# Shaping a minibinder against an Acidobacteriota outer membrane β-barrel protein

The target was an outer membrane protein beta-barrel domain-containing protein from an Acidobacteriota bacterium. The site comprised a largely hydrophobic set of β-strands, their neighboring loops and a helical stretch near the N-terminus.

Target sequence: MAIRPVFPILRQAAALLFLFSCTVLNAQKKFPIGAEVWGGYSYLRFEAVKLGFSDQLNLNGWNGGASLPNLYEGLGLAVDISGHYASEMEEYNFLIGPQYSYKLMGMRLYGHGLFGKARDRLRQPGTTNLEPSDLHKAAALGGGVDVPIGDRFSFRAIQADYVFTNAFGSTQHSLRFSTGLIVRFGKR

Starting binder, 65 residues: DEEKKKRKKRKLQLMLKVIRVAMQMFFMGDDGDDGDEEFIKLAIELAKLLIELVEVQADDDDDDD

This is the structural model for those sequences.
């Protein structure tokens, strides 16, 4: 009996989001400002004891997204996607929400409240099978610091998030830390 | 000017629609394959709204020149 692939809908949704991102990038030649795409490394300390583990789990992975950071006086929107991995589990998040940005001394400080869905795959004790969850609620509250590198790039020095997920009938409160590179399109 | 005020109002309206769709995605039920299809429908609607926001933002920048 073949085991069904984990996260088929999240994979399809990620493909659609990648196609949307490509469309936005192709429109960049005429897009005057304010759009950003970013990606990098991410670390998640997941509250695994809520799922019956003996300790929290450290997951490593990637985080990326797109934003329109200044739609109205520092207020904008961000899309944030991530995948995090350990031998015991995998977690994928798709989040979107408002972001507020503020320039301070040549750096950009930002805060965001994001919400959406996540899907987890858990390895059953004593087996090699990863059992996927259904899509469940996810949210993140956090922010970070971006350091400009020239006109087109910024270094996301640190993004820190308090992450809520509702996997397998319980609520997990986790910490996420990310770092990476931002590509900016349009006017500075 | 009246044109700038109209575009600002349009941007705010679109941002609220994006939040509404995001809330729909957050609160939608988890029905296995049916839930996955609904998630994709909402993601497509979200992409359309974001494209409209990009267009309005581009128009706003043209006026600054």
């Amino acid at each position: 009996m073949a085991i069904r692939p984990v996260f088929p809908i999240l994979r399809q949704a990620a493909a659609l989001l990648f196609l949307f991102s490509c469309t936005v990038l192709n429109a960049q030649k005429k897009f005057p400002i304010g759009a950003e795409v970013w990606g990098g490394y991410s670390y998640l300390r997941f509250e695994a004891v809520k799922l019956g583990f003996s300790d929290q789990l450290n997951l490593n992975g990637w985080n990326g997204g797109a934003s329109l950071p200044n739609l109205y006086e520092g207020l904008g929107l961000a899309v944030d996607i991530s995948g995090h991995y350990a031998s015991e589990m995998e977690e994928y998040n798709f989040l979107i929400g408002p972001q507020y940005s503020y320039k301070l001394m040549g750096m950009r400080l930002y805060g965001h409240g994001l919400f959406g869905k996540a899907r987890d795959r858990l390895r059953q004790p004593g087996t090699t099978n990863l059992e996927p969850s259904d899509l469940h609620k996810a949210a993140a509250l956090g922010g970070g610091v971006d350091v400009p590198i020239g006109d087109r790039f910024s270094f996301r020095a640190i993004q820190a998030d308090y992450v809520f997920t509702n996997a397998f009938g319980s609520t997990q409160h986790s910490l996420r830390f990310s770092t990476g590179l931002i590509v900016r399109f349009g006017k500075r | 000017d009246e044109e700038k005020k109209k575009r600002k109002k349009r941007k705010l309206q679109l941002m609220l629609k994006v939040i509404r769709v995001a809330m729909q995605m957050f609160f939608m039920g988890d029905d296995g394959d049916d839930g996955d299809e609904e998630f994709i429908k909402l993601a497509i609607e979200l992409a359309k709204l974001l494209i409209e926001l990009v267009e309005v933002q581009a128009d706003d920048d043209d006026d600054d020149d």

All structures and binding effects here came from computation, so they are plausible guesses and not measurements. Each step changed the current lead, meaning the best design up to that point, and was compared with it.

## The first helix, the loop and the second helix

The first step, M25E, neither tightened nor loosened the predicted grip on the target. The starting design had no reliable placement, whereas the variant set binder Glu25, in the first helix, against target Lys117. An acidic side chain is a reasonable neighbor for lysine, but this contact brought no clear advantage, and Met25 stayed.

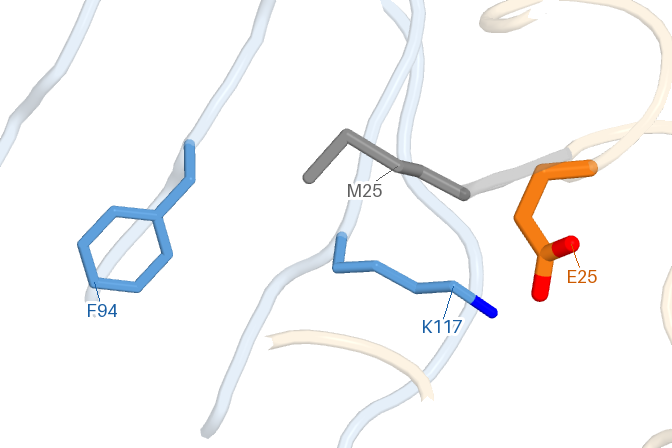
M25E near target Phe94 and Lys117, with the old side chain in gray, the new one in orange and target residues in blue. The close-ups each come from a single predicted structure, whose polar contacts are dashed; the text goes by what most predictions agree on, which may be fewer bonds.

After L53W, in the second helix, modelled binding moved downward. Neither version settled into a dependable pose, so no contacts explained why the bulkier tryptophan fared worse. It was dropped.

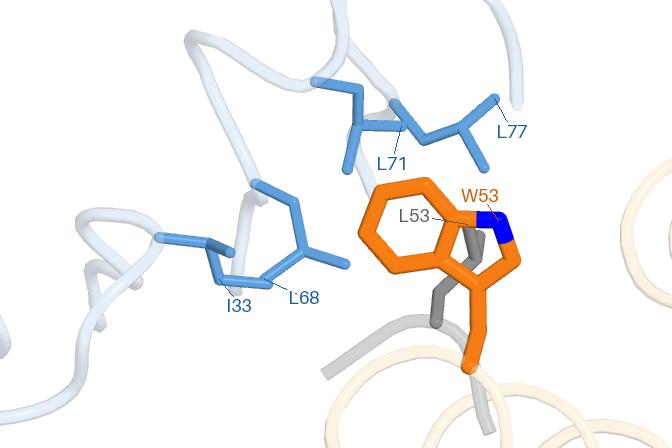
L53W with target Ile33, Leu68, Leu71 and Leu77.

In simulations of the complex, the M28N variant was predicted to bind more favorably than the current lead. The binder now had a defined position, with its loop residue Asn28 making a backbone hydrogen bond to target Lys117. Asparagine is common in turns and may have helped the loop adopt a suitable shape. M28N was carried forward.

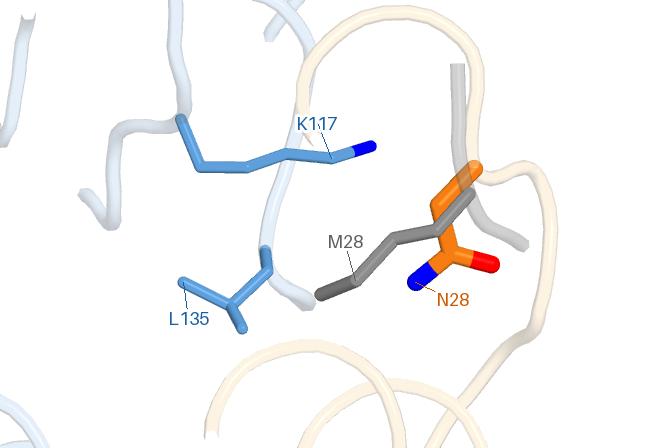
M28N with target Lys117 and Leu135.

Carrying Q57L, the binder was predicted to bind far worse. Its Gln57, in the second helix, had rested against target Leu71, and with leucine the placement became uncertain. A hydrophobic neighbor might seem to invite leucine, so the result suggested that the polar amide had a role of its own. Gln57 was retained.

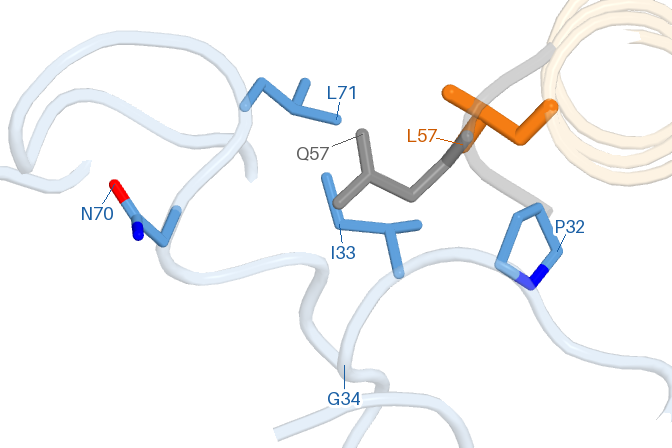
Q57L with target Pro32, Ile33, Gly34, Asn70 and Leu71.

## Target Arg119 and the strand surface

For V18A+D36E, the computed strength of binding shrank. Binder Val18 had lain against target Leu77 and Ile96, while binder Asp36 had formed a salt bridge with target Arg119. The variant could not be placed reliably and was discarded. Alanine offers less hydrophobic surface and glutamate holds its charge farther out, so either change could have been responsible.

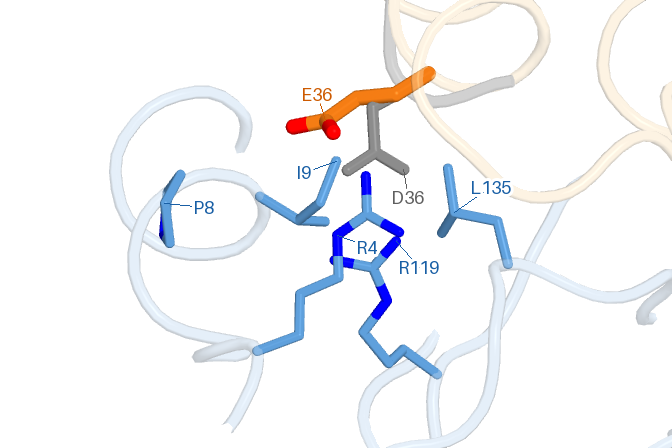
D36E, with the variant laid onto the earlier design's pose, near target Arg4, Pro8, Ile9, Arg119 and Leu135.

With D36S alone, the predicted grip loosened. Serine lacks the charge that had paired binder Asp36 with target Arg119, and the pose again became uncertain. This pointed to the salt bridge as a useful anchor, and Asp36 stayed.

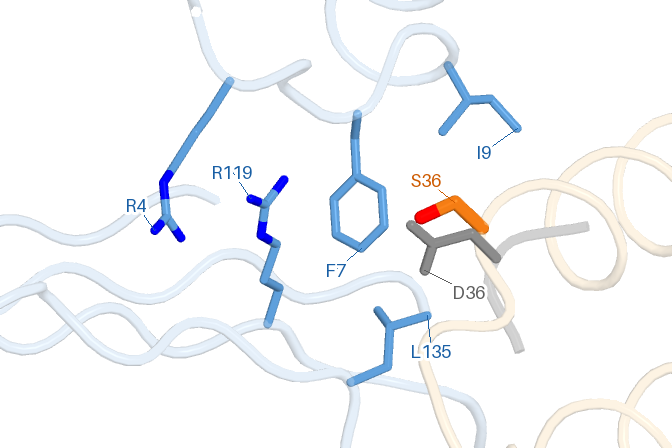
D36S with target Arg4, Phe7, Ile9, Arg119 and Leu135.

M23Y sent modelled binding sharply downward. Binder Met23 had leaned on target Phe115, but the tyrosine variant found no dependable position. The rigid ring or its polar hydroxyl may have suited this hydrophobic spot poorly, although this step could not distinguish the two. The change was rejected.

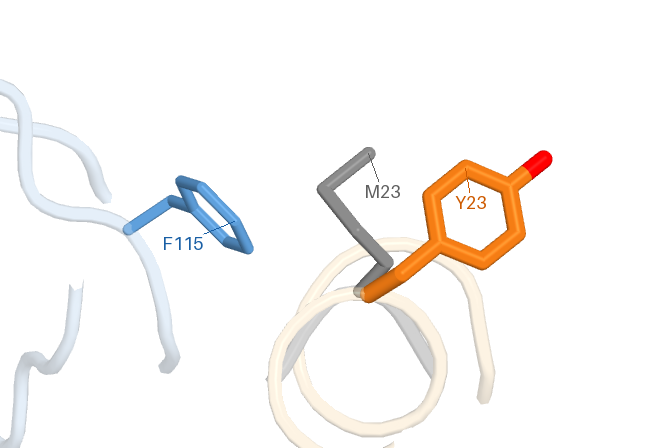
M23Y beside target Phe115.

## The target's Phe31 loop and Phe94 patch

The D62A variant was computed to bind more favorably and became the current lead. Binder Asp62, in the acidic end of the second helix, had made no lasting target contact, whereas Ala62 sat against target Phe31. A small nonpolar residue probably suited that ring better, and it may also have steadied the helix by easing repulsion among the aspartates.

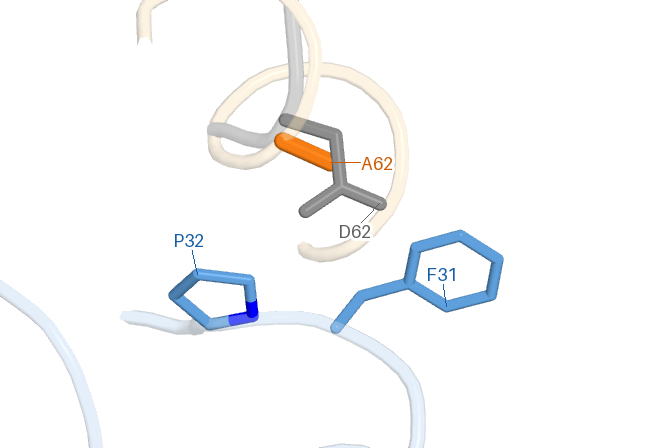
D62A with target Phe31 and Pro32.

With F39L, the binder was expected to bind far worse. Its Phe39 had nestled among target Ile9, Phe94, Lys117 and Leu135, bridging the helical stretch and the strands. The leucine variant had no trustworthy pose, which suggested that hydrophobicity alone could not replace the ring's size and shape. Phe39 was kept.

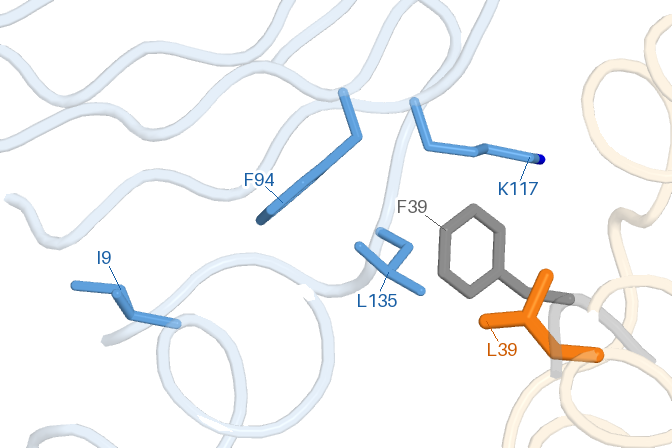
F39L with target Ile9, Phe94, Lys117 and Leu135.

For A43V+D59V, the predicted strength of binding grew. Binder Ala43 had only grazed target Leu16, while the larger Val43 pressed against both Leu16 and Phe94. Binder Asp59 had brushed target Phe31, and Val59 made no consistent contact.

Elsewhere, binder Ala22 gained contact with target Ile96, binder Phe26 reached target Ala139, and binder Met25 formed a backbone hydrogen bond to target Lys117. Better filling at position 43 was a plausible explanation, but removing the charge at 59 could also have helped. Both changes were carried forward.

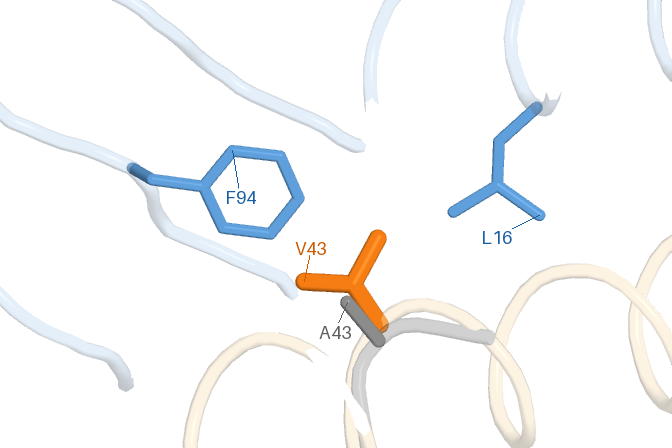
A43V with target Leu16 and Phe94.

D36S+L46F greatly loosened the modelled grip. Binder Asp36 had touched target Ile9 and formed the Arg119 salt bridge, whereas Ser36 offered only a hydrogen bond to that arginine. Binder Leu46 had covered target Phe94 and Ile96, while Phe46 met Val79 and Ile96.

Other contacts shifted too. Binder Leu12 and Val18 lost target Tyr72 and Ile96, respectively, while binder Met25 and Ala58 gained target Ile96 and Pro32. Binder Asp31 also moved away from the like-charged target Asp134. D36S had already been unfavorable alone, so the phenylalanine's share of the loss was unclear. Neither change was kept.

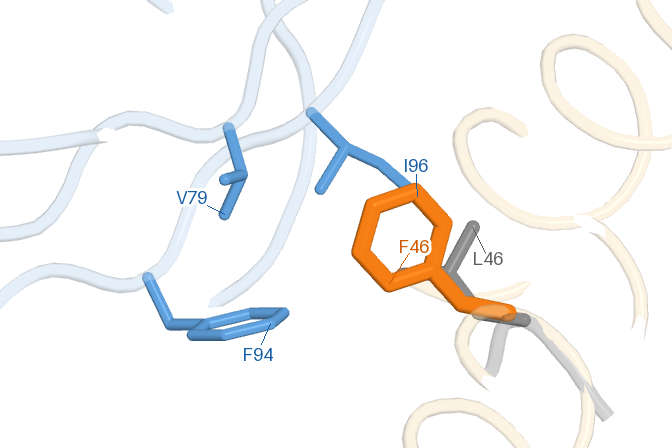
L46F with target Val79, Phe94 and Ile96.

## The strands at target Ile96 and Phe115, and their flanks

In simulation, A22S+L53I+V56I+D61A was predicted to bind more favorably, and all four changes entered the current lead. Binder Ser22 preserved alanine's contact with target Ile96 and added hydrogen bonds to the backbone of target Ile96 and Phe115. Binder Ile53 reached target Leu68 as well as Leu71, which leucine had already touched. Position 56 made no stable target contact with either side chain.

Binder Ala61 kept only target Pro32, giving up aspartate's contacts with Ile33, Gly34 and Lys187, hydrogen bonds included. Binder Asp64 also lost its backbone hydrogen bond to target Lys187. The new strand contacts may have outweighed these losses, but no single change could be credited.

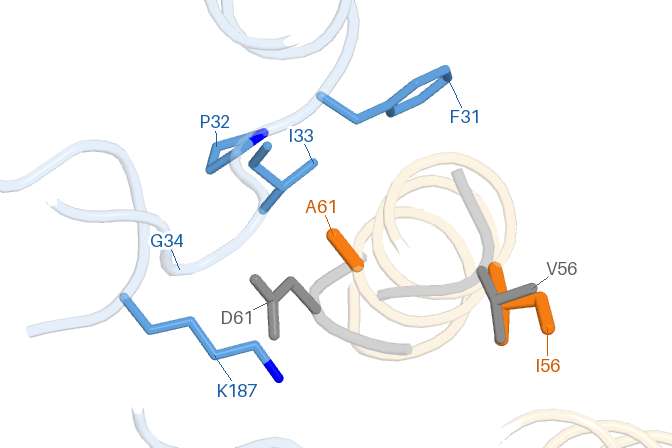
D61A and V56I with target Phe31, Pro32, Ile33, Gly34 and Lys187.

Carrying M23F, the binder was predicted to bind much like the current lead, so Met23 stayed. Binder Phe23 lay against target Phe115 as methionine had, although Ser22 lost its hydrogen bonds to the target backbone. Tolerance of this ring suggested that tyrosine's hydroxyl had been the earlier problem, with the caveat that the two were tested in different leads.

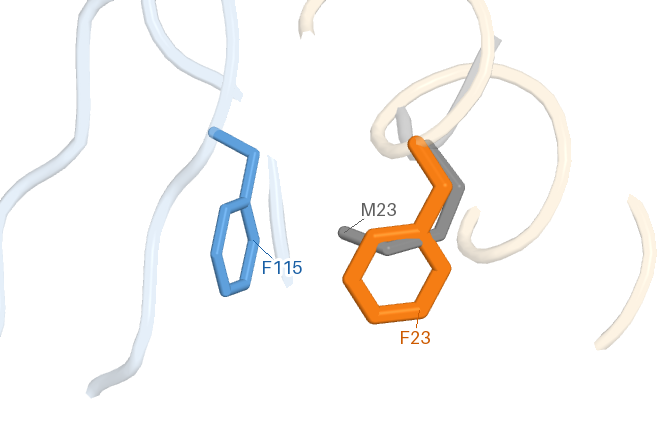
M23F beside target Phe115.

For L46V, the computed strength of binding stayed about level, and the change was not adopted. The shorter binder Val46 held target Ile96 but no longer reached Phe94. Binder Phe39 lost target Ile9, and the Ser22 hydrogen bonds again disappeared without a clear cost, suggesting that they were not essential.

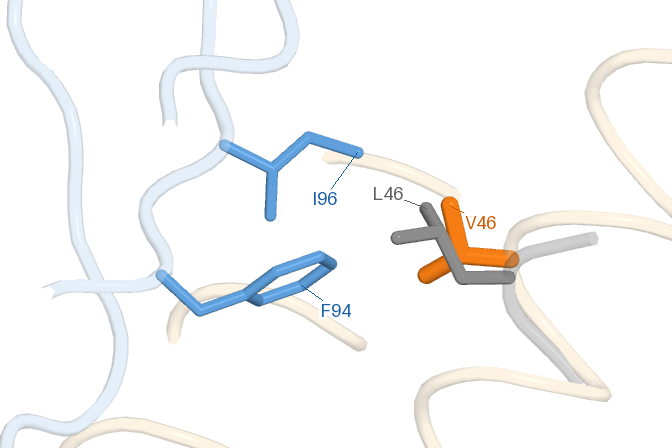
L46V with target Phe94 and Ile96.

With D36V+A58Y, the predicted grip became far looser. At binder position 36, valine touched target Leu135 in place of aspartate's Ile9 contact and Arg119 salt bridge. Binder Tyr58 met target Pro32, whereas alanine had met Phe31. Binder Phe39 and Val43 also lost target Ile9 and Leu16, respectively, and Ser22 lost its bond to target Phe115. The missing charge, the added bulk or both may have disturbed the fit, and the pair was discarded.

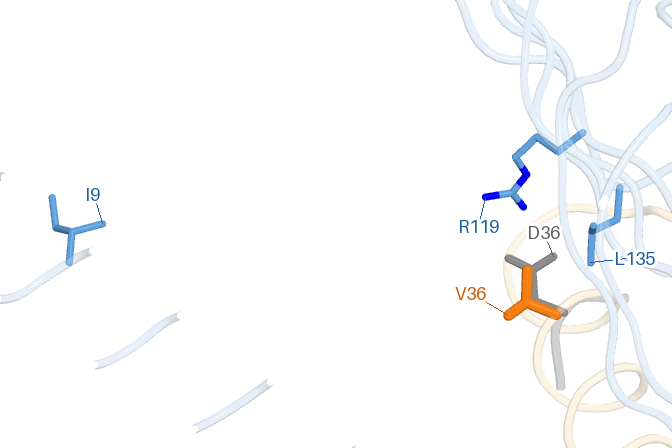
D36V with target Ile9, Arg119 and Leu135.

## The whole interface

The best design combined A22S+M28N+A43V+L53I+V56I+D59V+D61A+D62A. It was predicted to bind far better than the start, with a confidently modelled interface.

Final sequence: DEEKKKRKKRKLQLMLKVIRVSMQMFFNGDDGDDGDEEFIKLVIELAKLLIEIVEIQAVDAADDD

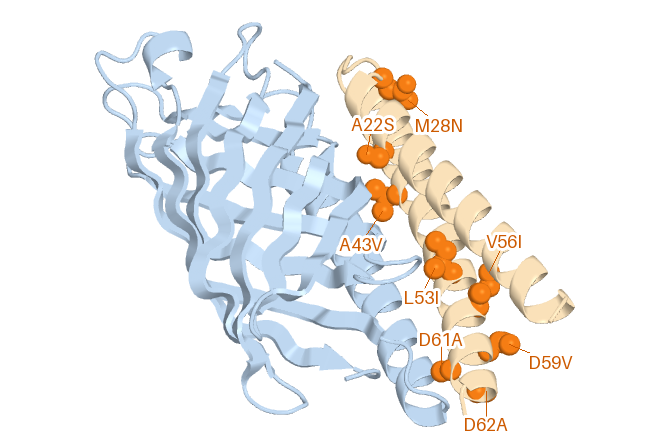
The final complex, with the target in pale blue, the binder in pale orange and side chains that differ from the start as orange spheres.

The predictions favored two helices presenting a broad hydrophobic face. On the binder's first helix, Met15, Val18, Met23, Met25 and Phe26 covered a surface including target Leu71, Leu77, Ile96 and Phe115. On the second, aromatic Phe39 and aliphatic Val43 and Leu46 gathered around target Phe94. Binder Leu50, Ile53 and Val54 extended the face to target Phe20 and Leu68, and small alanines at 58, 61 and 62 met target Phe31 and Pro32.

The favored polar residues were the binder's Asn28 at target Lys117, Asp36 opposite target Arg119, and Gln57, which hydrogen-bonded to the backbone of target Ile33 in the final model. A small serine fitted at 22, while position 23 tolerated phenylalanine and 46 tolerated valine.

The predictions argued against removing the charge at 36, replacing Phe39 or Gln57 with leucine, and placing tyrosine at 23 or tryptophan at 53. Aromatics at 46 and 58, alanine at 18 and glutamate at 36 appeared only in unfavorable pairs, so the case against each was less certain.